The surface this nanobody covers is mostly helical, with aromatic and aliphatic side chains among polar and charged ones, and it extends onto a loop rich in phenylalanine. It belongs to the probable U2 small nuclear ribonucleoprotein B'' of Schizosaccharomyces pombe.

The target sequence is: MNQNTLYVNNLNDKINKNDLRTALYMLFSTYGTVVDIVALKTPKMRGQAHVVFFDPSAAAIAMKALKNFIFFGKEMKIQYAHSKSKIIERIVAENDSRGPLKRLRDEADLE

The starting binder, a VHH of 122 residues, is: QLQLVESGGGLVQPGGSLRLSCEASGFTFGIAMQGWYRQAPGKQRELVAFILSSGYINYADSVKGRFTISRDNAKNTVYLQMNSLRPEDTAIYYCATLGQPSGRTGRYILYWGKGTPVTVSS

Computed backbone of the complex, before any changes:
Amino acid sequence: MNQNTLYVNNLNDKINKNDLRTALYMLFSTYGTVVDIVALKTPKMRGQAHVVFFDPSAAAIAMKALKNFIFFGKEMKIQYAHSKSKIIERIVAENDSRGPLKRLRDEADLE
Amino acid sequence: QLQLVESGGGLVQPGGSLRLSCEASGFTFGIAMQGWYRQAPGKQRELVAFILSSGYINYADSVKGRFTISRDNAKNTVYLQMNSLRPEDTAIYYCATLGQPSGRTGRYILYWGKGTPVTVSS
Repeated sequence: MNQNTLYVNNLNDKINKNDLRTALYMLFSTYGTVVDIVALKTPKMRGQAHVVFFDPSAAAIAMKALKNFIFFGKEMKIQYAHSKSKIIERIVAENDSRGPLKRLRDEADLE
Repeated sequence: QLQLVESGGGLVQPGGSLRLSCEASGFTFGIAMQGWYRQAPGKQRELVAFILSSGYINYADSVKGRFTISRDNAKNTVYLQMNSLRPEDTAIYYCATLGQPSGRTGRYILYWGKGTPVTVSS
């Protein structure tokens, strides 16, 4: 089973949600195309996120490279998401094919 | 055309300082985050520092206390002041910008500069 989704926890929960998602995009994009980041909002799930990569090999590289990484003062914990990651992938796919990657390609065609 | 232009790299002795600059141009949309990455030969590219549009700053542990990121919004320029440089800081340093072309917070695109080499060697 290909695993393109990472579960990340022990994140600094004093960082507002939009800033956290933005920072996670920046960090994880080092290792490959990030399709989406799903952050859970409940008090029990604060400080947690799912990072969805396009390519499972990027997820593997990110997990290895970010082992013990200190992110906003806290050591980020990373593991592969449970088999239910397909549900997250479906949510991301339903988030419309008019995503940022298509828009960027259109704007870059003039090279 | 969207461009990120790095400058300020070079050869420096251990203990020295360099200031990197990254000027952004051609953006037609908002910028959510700007930062610096580096890649040493044979290693994975790694995050060095970034600054969010909100002003929050993050540094890699290996550079905390030695490097300072800052931003001049009027010039669309982000800086990385690198002090107390060590041989292990030798790498190509890349400017990166996370933009929101659609204006939605969940739809970002990451843009890279061409890189500026930094060598710390006696």

Numbering runs sequentially along each chain, with no antibody scheme. Each mutant is made from the best binder so far, called the working design. Every structure here, and every gain, loss or neutral effect, is a computational estimate rather than a measurement.

The starting binder has no reliable placement on the target, so the contacts of its CDR3 residue I109 are unknown. Is it a worse binder after I109T?

No, it is predicted to bind about the same. The smaller, more polar threonine leaves the placement unresolved and is not kept.

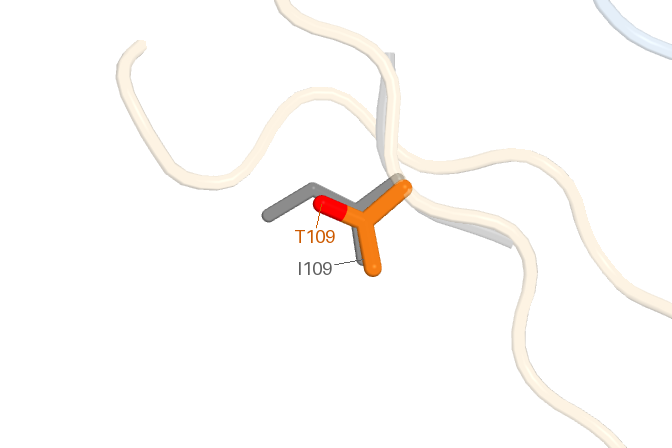
I109T is shown with no target residue near enough to draw; in close-ups, old side chains are gray, new ones orange and target residues blue. Only one of the repeated predictions is pictured each time, with dashes for its possible hydrogen bonds; the discussion ignores those that don't recur across predictions.

Do Y108W, I109M and L110M, three CDR3 mutations at positions with no known contacts, together weaken binding?

Yes, they are predicted to, and all three are dropped. The mutant also lacks a trustworthy pose, so contacts cannot explain the loss or assign it to one mutation.

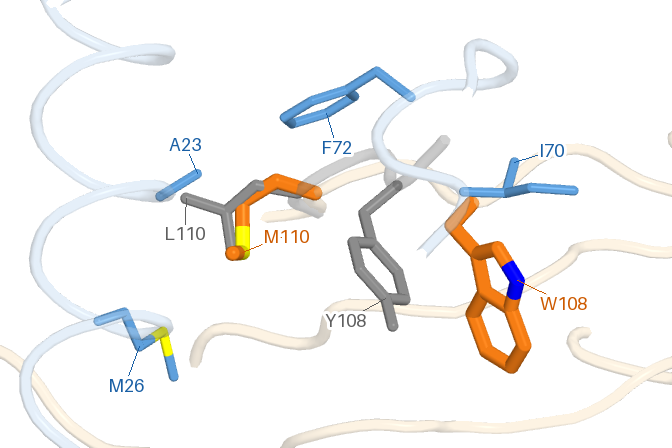
Y108W and L110M appear with target A23, M26, I70 and F72.

Binder M33 in CDR1 and L52 in CDR2 have no established partners either. What is the call on M33I with L52F: keep, cut or indifferent?

Indifferent; predicted binding is flat, and the starting design stays. A credible pose does emerge, with I33 against target T22, A23 and M26, and F52 against target D19, A23 and F72. A better-defined pose need not mean stronger predicted binding.

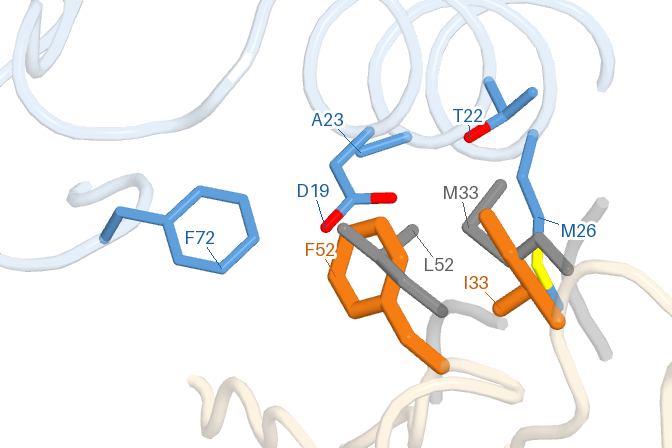
L52F and M33I appear with target D19, T22, A23, M26 and F72.

What is the expected effect of L98V, which shortens a CDR3 leucine whose contacts are unresolved?

It is expected to enhance binding slightly, and this mutant becomes the working design. V98 rests on target T22, Y25 and M26. The compact, branched valine may fit this helical face more easily than leucine does.

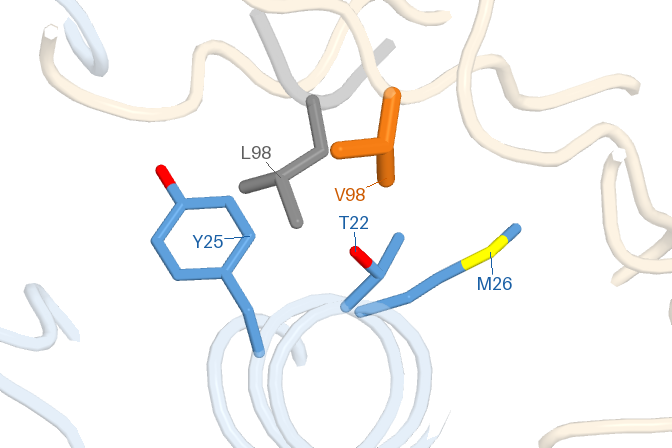
L98V is shown with target T22, Y25 and M26.

In CDR3, Y108 lies against target T22 and Y25, hydrogen bonding to T22 and, through its backbone, to Y25. Its neighbor I109 grazes target Y25 and E107. What do Y108L and I109V do to binding?

They leave predicted binding essentially unchanged and are not adopted. L108 loses the bond to T22 but retains the packing and backbone bond, while V109 grazes Y25. Elsewhere, binder Y56 bonds to the backbone of target F72, binder N58 stops packing on F72, and binder A96 meets target M26. These changes may offset one another.

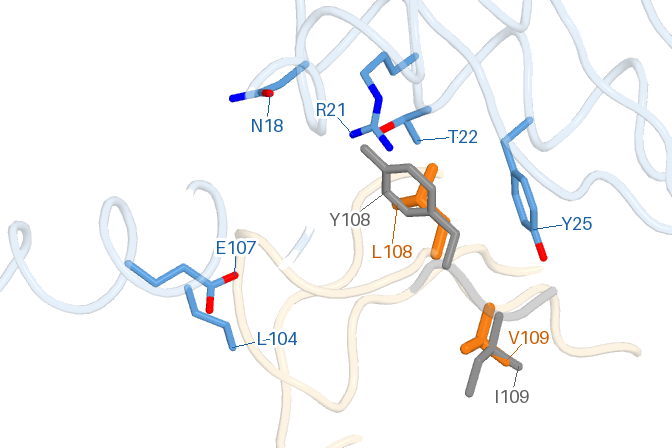
Y108L and I109V appear with target N18, R21, T22, Y25, L104 and E107.

G106 in CDR3 has no lasting target contact. Might the G106D mutant bind more poorly?

No; predicted binding is similar, so glycine stays. D106 touches target P100 and K102 and bonds to the K102 backbone. Nearby binder residues gain contacts with target P100 and R103, but contacts with target I15 and I70 disappear, perhaps cancelling any benefit.

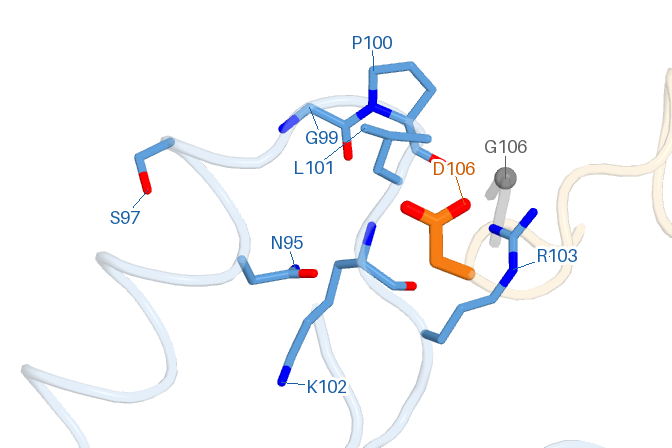
G106D is shown with target residues including P100, K102 and R103.

F29 in CDR1 has no stable partner, and I109 only brushes target Y25 and E107. N58 in CDR2 touches target F71 and F72 and bonds to the F72 backbone. Is the binder worse after F29S, N58Y and I109V?

No, it is predicted to bind better, and all three enter the working design. The pose shifts, setting Y58 against target F69 and F71, while S29 stays free and V109 marginal. Binder L110 gains packing on target Y25, as binder D61 leaves target I70 and binder V98 leaves target M26. An aromatic ring meeting the phenylalanine loop is a plausible cause, though no mutation is tested alone.

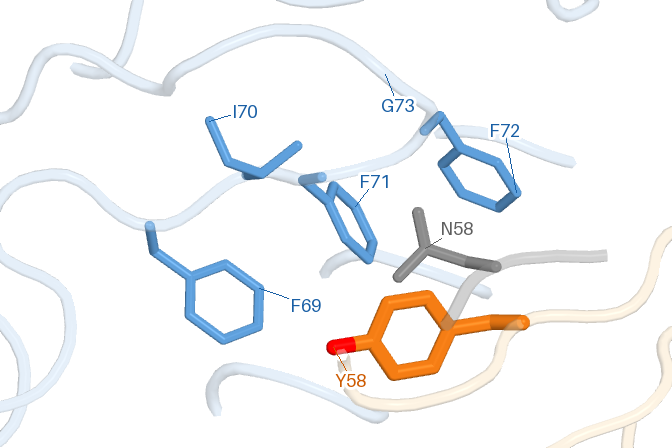
N58Y appears with target F69, I70, F71, F72 and G73.

S54 in CDR2 hydrogen bonds to target D19. Does S54Y weaken binding?

Yes, predicted binding falls, and serine is retained. The mutant can no longer be placed with confidence. Tyrosine also has a hydroxyl, but carries it on a large ring that probably cannot fit where serine reaches the carboxylate.

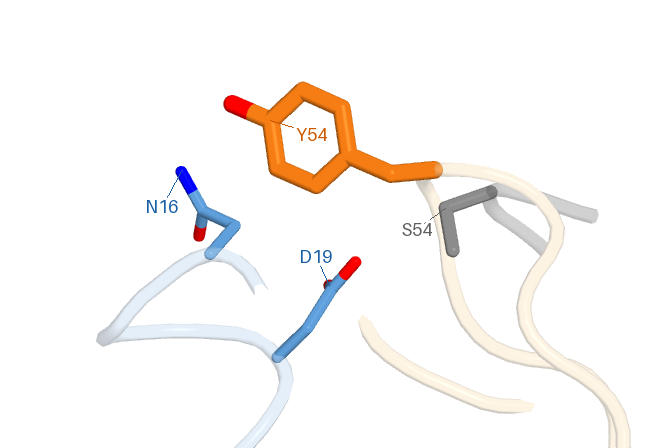
S54Y is shown with target N16 and D19.

Binder V109 makes only glancing contact with target Y25. Is V109T one to keep, one to cut or a matter of indifference?

It is a matter of indifference; computed binding is flat, and valine stays. T109 touches target L104 and E107, hydrogen bonding to the latter. Binder R104 gains a salt bridge to target E107 but also presses against the like-charged target R103, and binder Y108 loses its packing on target Y25. The gains and costs may balance.

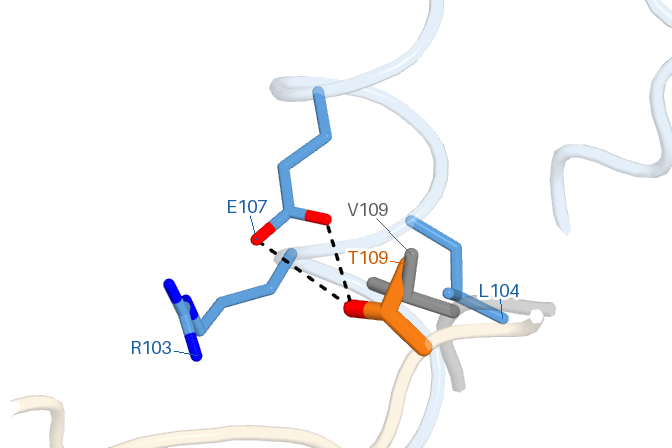
V109T appears with target R103, L104 and E107.

Binder Y108 now lies against target R21, T22 and Y25, with its hydrogen bonds to T22 and Y25 intact. What effect is expected from Y108E?

It is expected to enhance binding and is carried forward. In a shifted pose, E108 packs against target R21 and Y25 and forms a salt bridge with R21. Pairing opposite charges may outweigh the lost hydrogen bonds, although the new pose could also contribute.

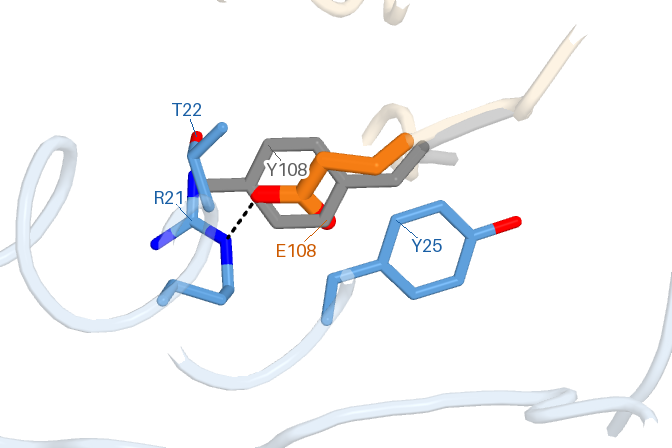
Y108E is shown with target R21, T22 and Y25.

T105 in CDR3 rests against target S97. What does T105Y do to binding?

It leaves modelled binding about the same and is set aside. Y105 finds no steady partner, so its larger surface appears to go unused. The pose moves, bringing binder R107 near the like-charged target R21 and costing contacts with target Y25, S29 and F69. The contacts do not explain why this is tolerated.

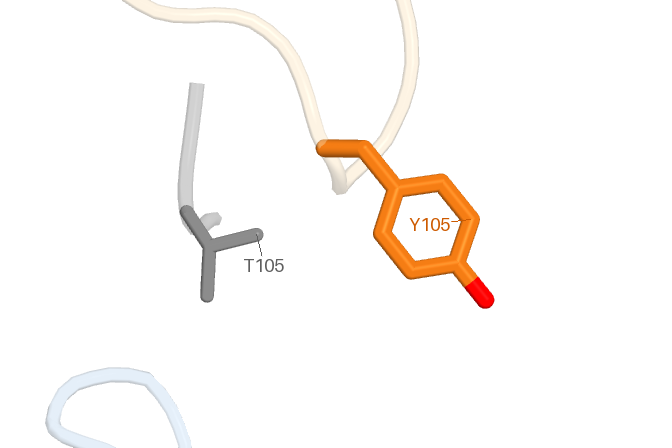
T105Y is shown with no target residue close enough to draw.

G99, also in CDR3, makes no consistent contact with the target. Might G99M be expected to bind more poorly?

No; similar binding is expected, and glycine remains. Methionine does not engage the target either. As the pose shifts, binder R104 and T105 make backbone hydrogen bonds to target R98, while binder R45 loses its bond to target S29 and binder E108 its packing on target R21. This looks like an even trade.

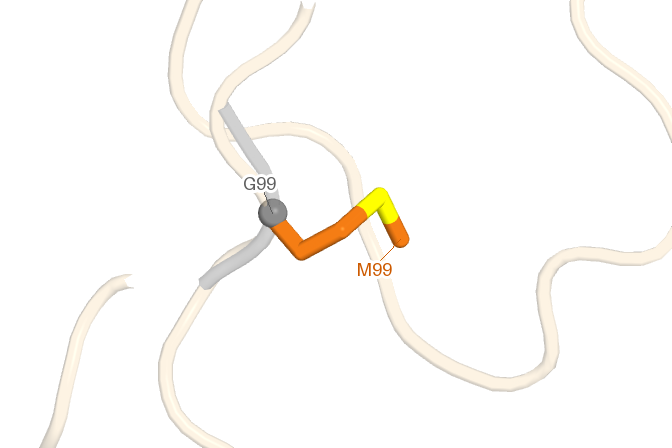
G99M is shown without target residues, as none is close enough.

With binder T105 still against target S97, is the T105H mutant a worse binder than the working design?

No, it is predicted to bind about as well and is not kept. Like tyrosine, histidine has no lasting contact here. The pose changes so that the binder's N terminus meets target L110 and E111, while contacts with target T22 and S29 are lost. Touching S97 seems to be worth little.

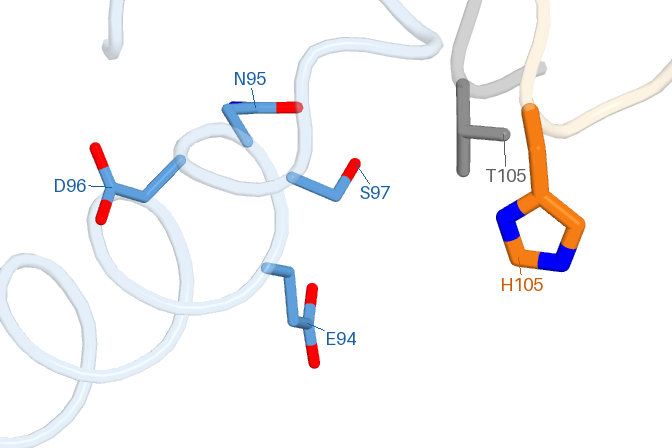
T105H appears with target E94, N95, D96 and S97.

Does T105S, which removes a methyl group from that same threonine beside target S97, weaken binding?

No, predicted binding looks unaffected, and threonine stays. S105 touches target R98 and bonds to it through the backbone. Packing grows on target T30, F71 and F72 and shrinks on target R21 and T22. With large and small replacements all neutral, side-chain identity at binder position 105 appears unimportant.

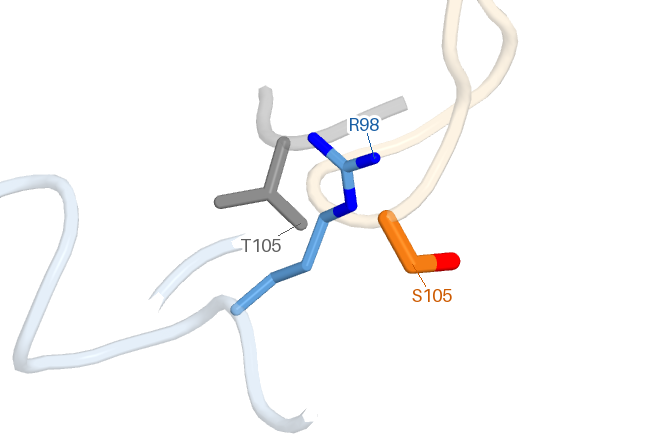
T105S is shown with target R98.

G30 in CDR1 has no steady partner, binder E108 touches target R21 and Y25 and forms a salt bridge with R21, and binder V109 skims Y25. What is the call on G30N, E108F and V109T together: keep, cut or indifferent?

Indifferent; predicted binding is level, so the working design stands. F108 spreads over target R21, T22, Y25 and I37, while N30 stays free and T109 marginal. The shifted pose adds contacts with target N18, F71 and D106 but takes binder Y56 off target F72. Broader packing may make up for the salt bridge, which appears replaceable.

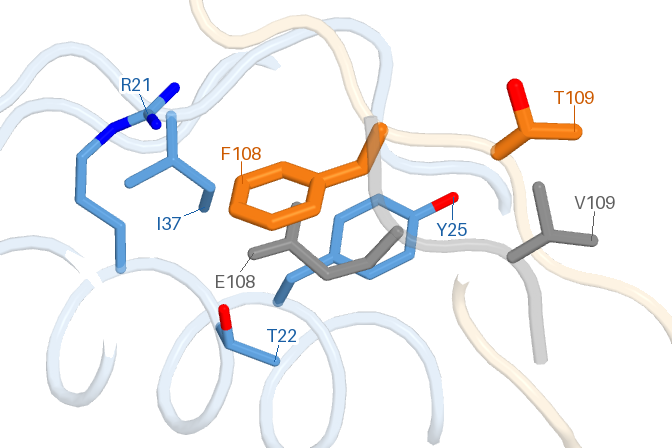
E108F and V109T appear with target R21, T22, Y25 and I37.

Y56 in CDR2 leans on target F72, and binder E108 still pairs with target R21 while packing on it and Y25. What is the expected effect of Y56I with E108L?

The pair is expected to enhance binding greatly, and both join the working design. In a shifted pose, I56 reaches target I15, D19 and F72. L108 gives up the salt bridge but packs on target R21 and Y25 and makes a backbone hydrogen bond to Y25. Binder F50 gains packing on target F72, and binder Y58 on both F71 and F72. Isoleucine may let CDR2 settle closer to the aromatic loop. Leucine at 108 brings no gain in the earlier mutant with I109V, but that setting differs, so neither mutation can take the credit alone.

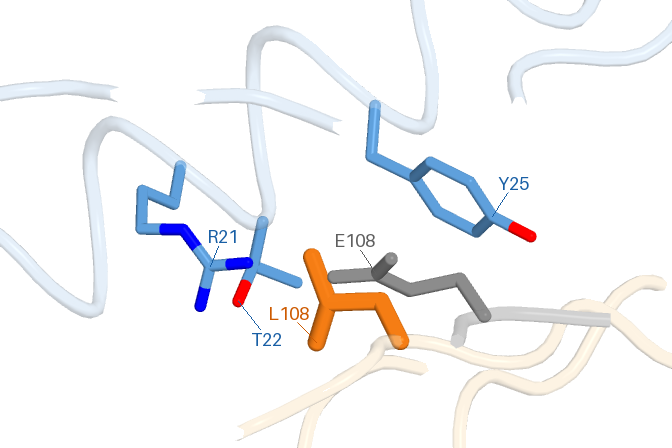
E108L is shown with target R21, T22 and Y25.

M33 in CDR1 sits against target T22 and M26. What does M33I on its own do to binding?

It leaves predicted binding unchanged, and methionine stays. I33 covers the same residues, suggesting that either hydrophobic side chain serves. The pose adjusts: binder L52 moves from target T22 to A23, binder S53 bonds to target D19, and binder I56 loses target I15 and D19.

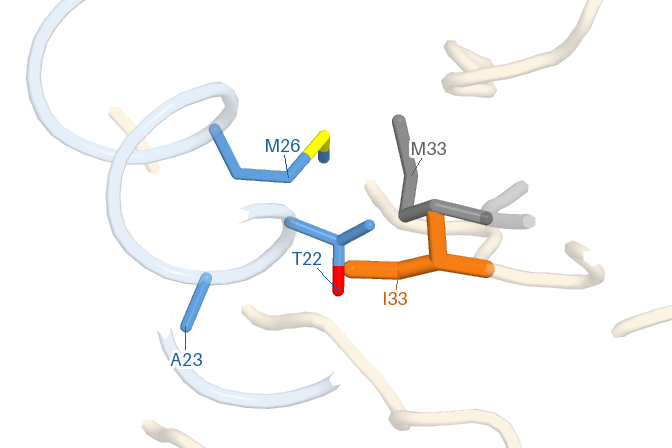
M33I appears with target T22, A23 and M26.

The best design overall carries F29S, Y56I, N58Y, L98V, Y108L and I109V relative to the start. It is predicted to bind far better than the starting binder, with moderate confidence in the modelled interface.

Its sequence is: QLQLVESGGGLVQPGGSLRLSCEASGFTSGIAMQGWYRQAPGKQRELVAFILSSGIIYYADSVKGRFTISRDNAKNTVYLQMNSLRPEDTAIYYCATVGQPSGRTGRLVLYWGKGTPVTVSS

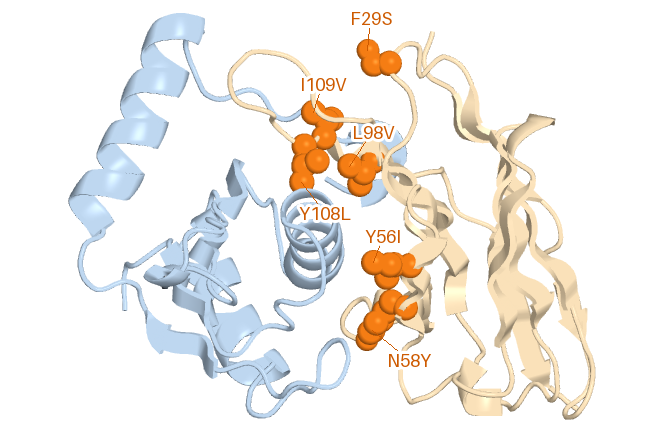
The whole final complex is shown with the target pale blue, the binder pale orange and the side chains that differ from the start as orange spheres.

The predictions favor a binder that covers both the target's helical face around T22, Y25 and M26 and its loop at F69, F71 and F72 with mostly hydrophobic side chains. In CDR2, that means aromatic F50 and Y58 and branched I56 against the loop, though the evidence for I56 and Y58 comes from combined mutations. Binder L52 lies on the helix, and the small, polar S54 bonds to target D19. Methionine or isoleucine at binder position 33 covers target T22 and M26, while framework residues Y37, Q44 and L47 extend the interface across target M26, L27, T30 and Y31.

In CDR3, the predictions favor a compact valine at 98 and a side chain at 108 that lies along target R21 and Y25. Leucine does this in the best design, and glutamate offers a charged alternative. Backbone hydrogen bonds from binder G106 to target R21, and from binder L108 and L110 to target Y25, complete that patch. The predictions argue against a bulky tyrosine at 54 and, on the starting design, against combining Y108W, I109M and L110M. They show no net reward for changing binder position 105 or for adding contacts with the target's C-terminal stretch.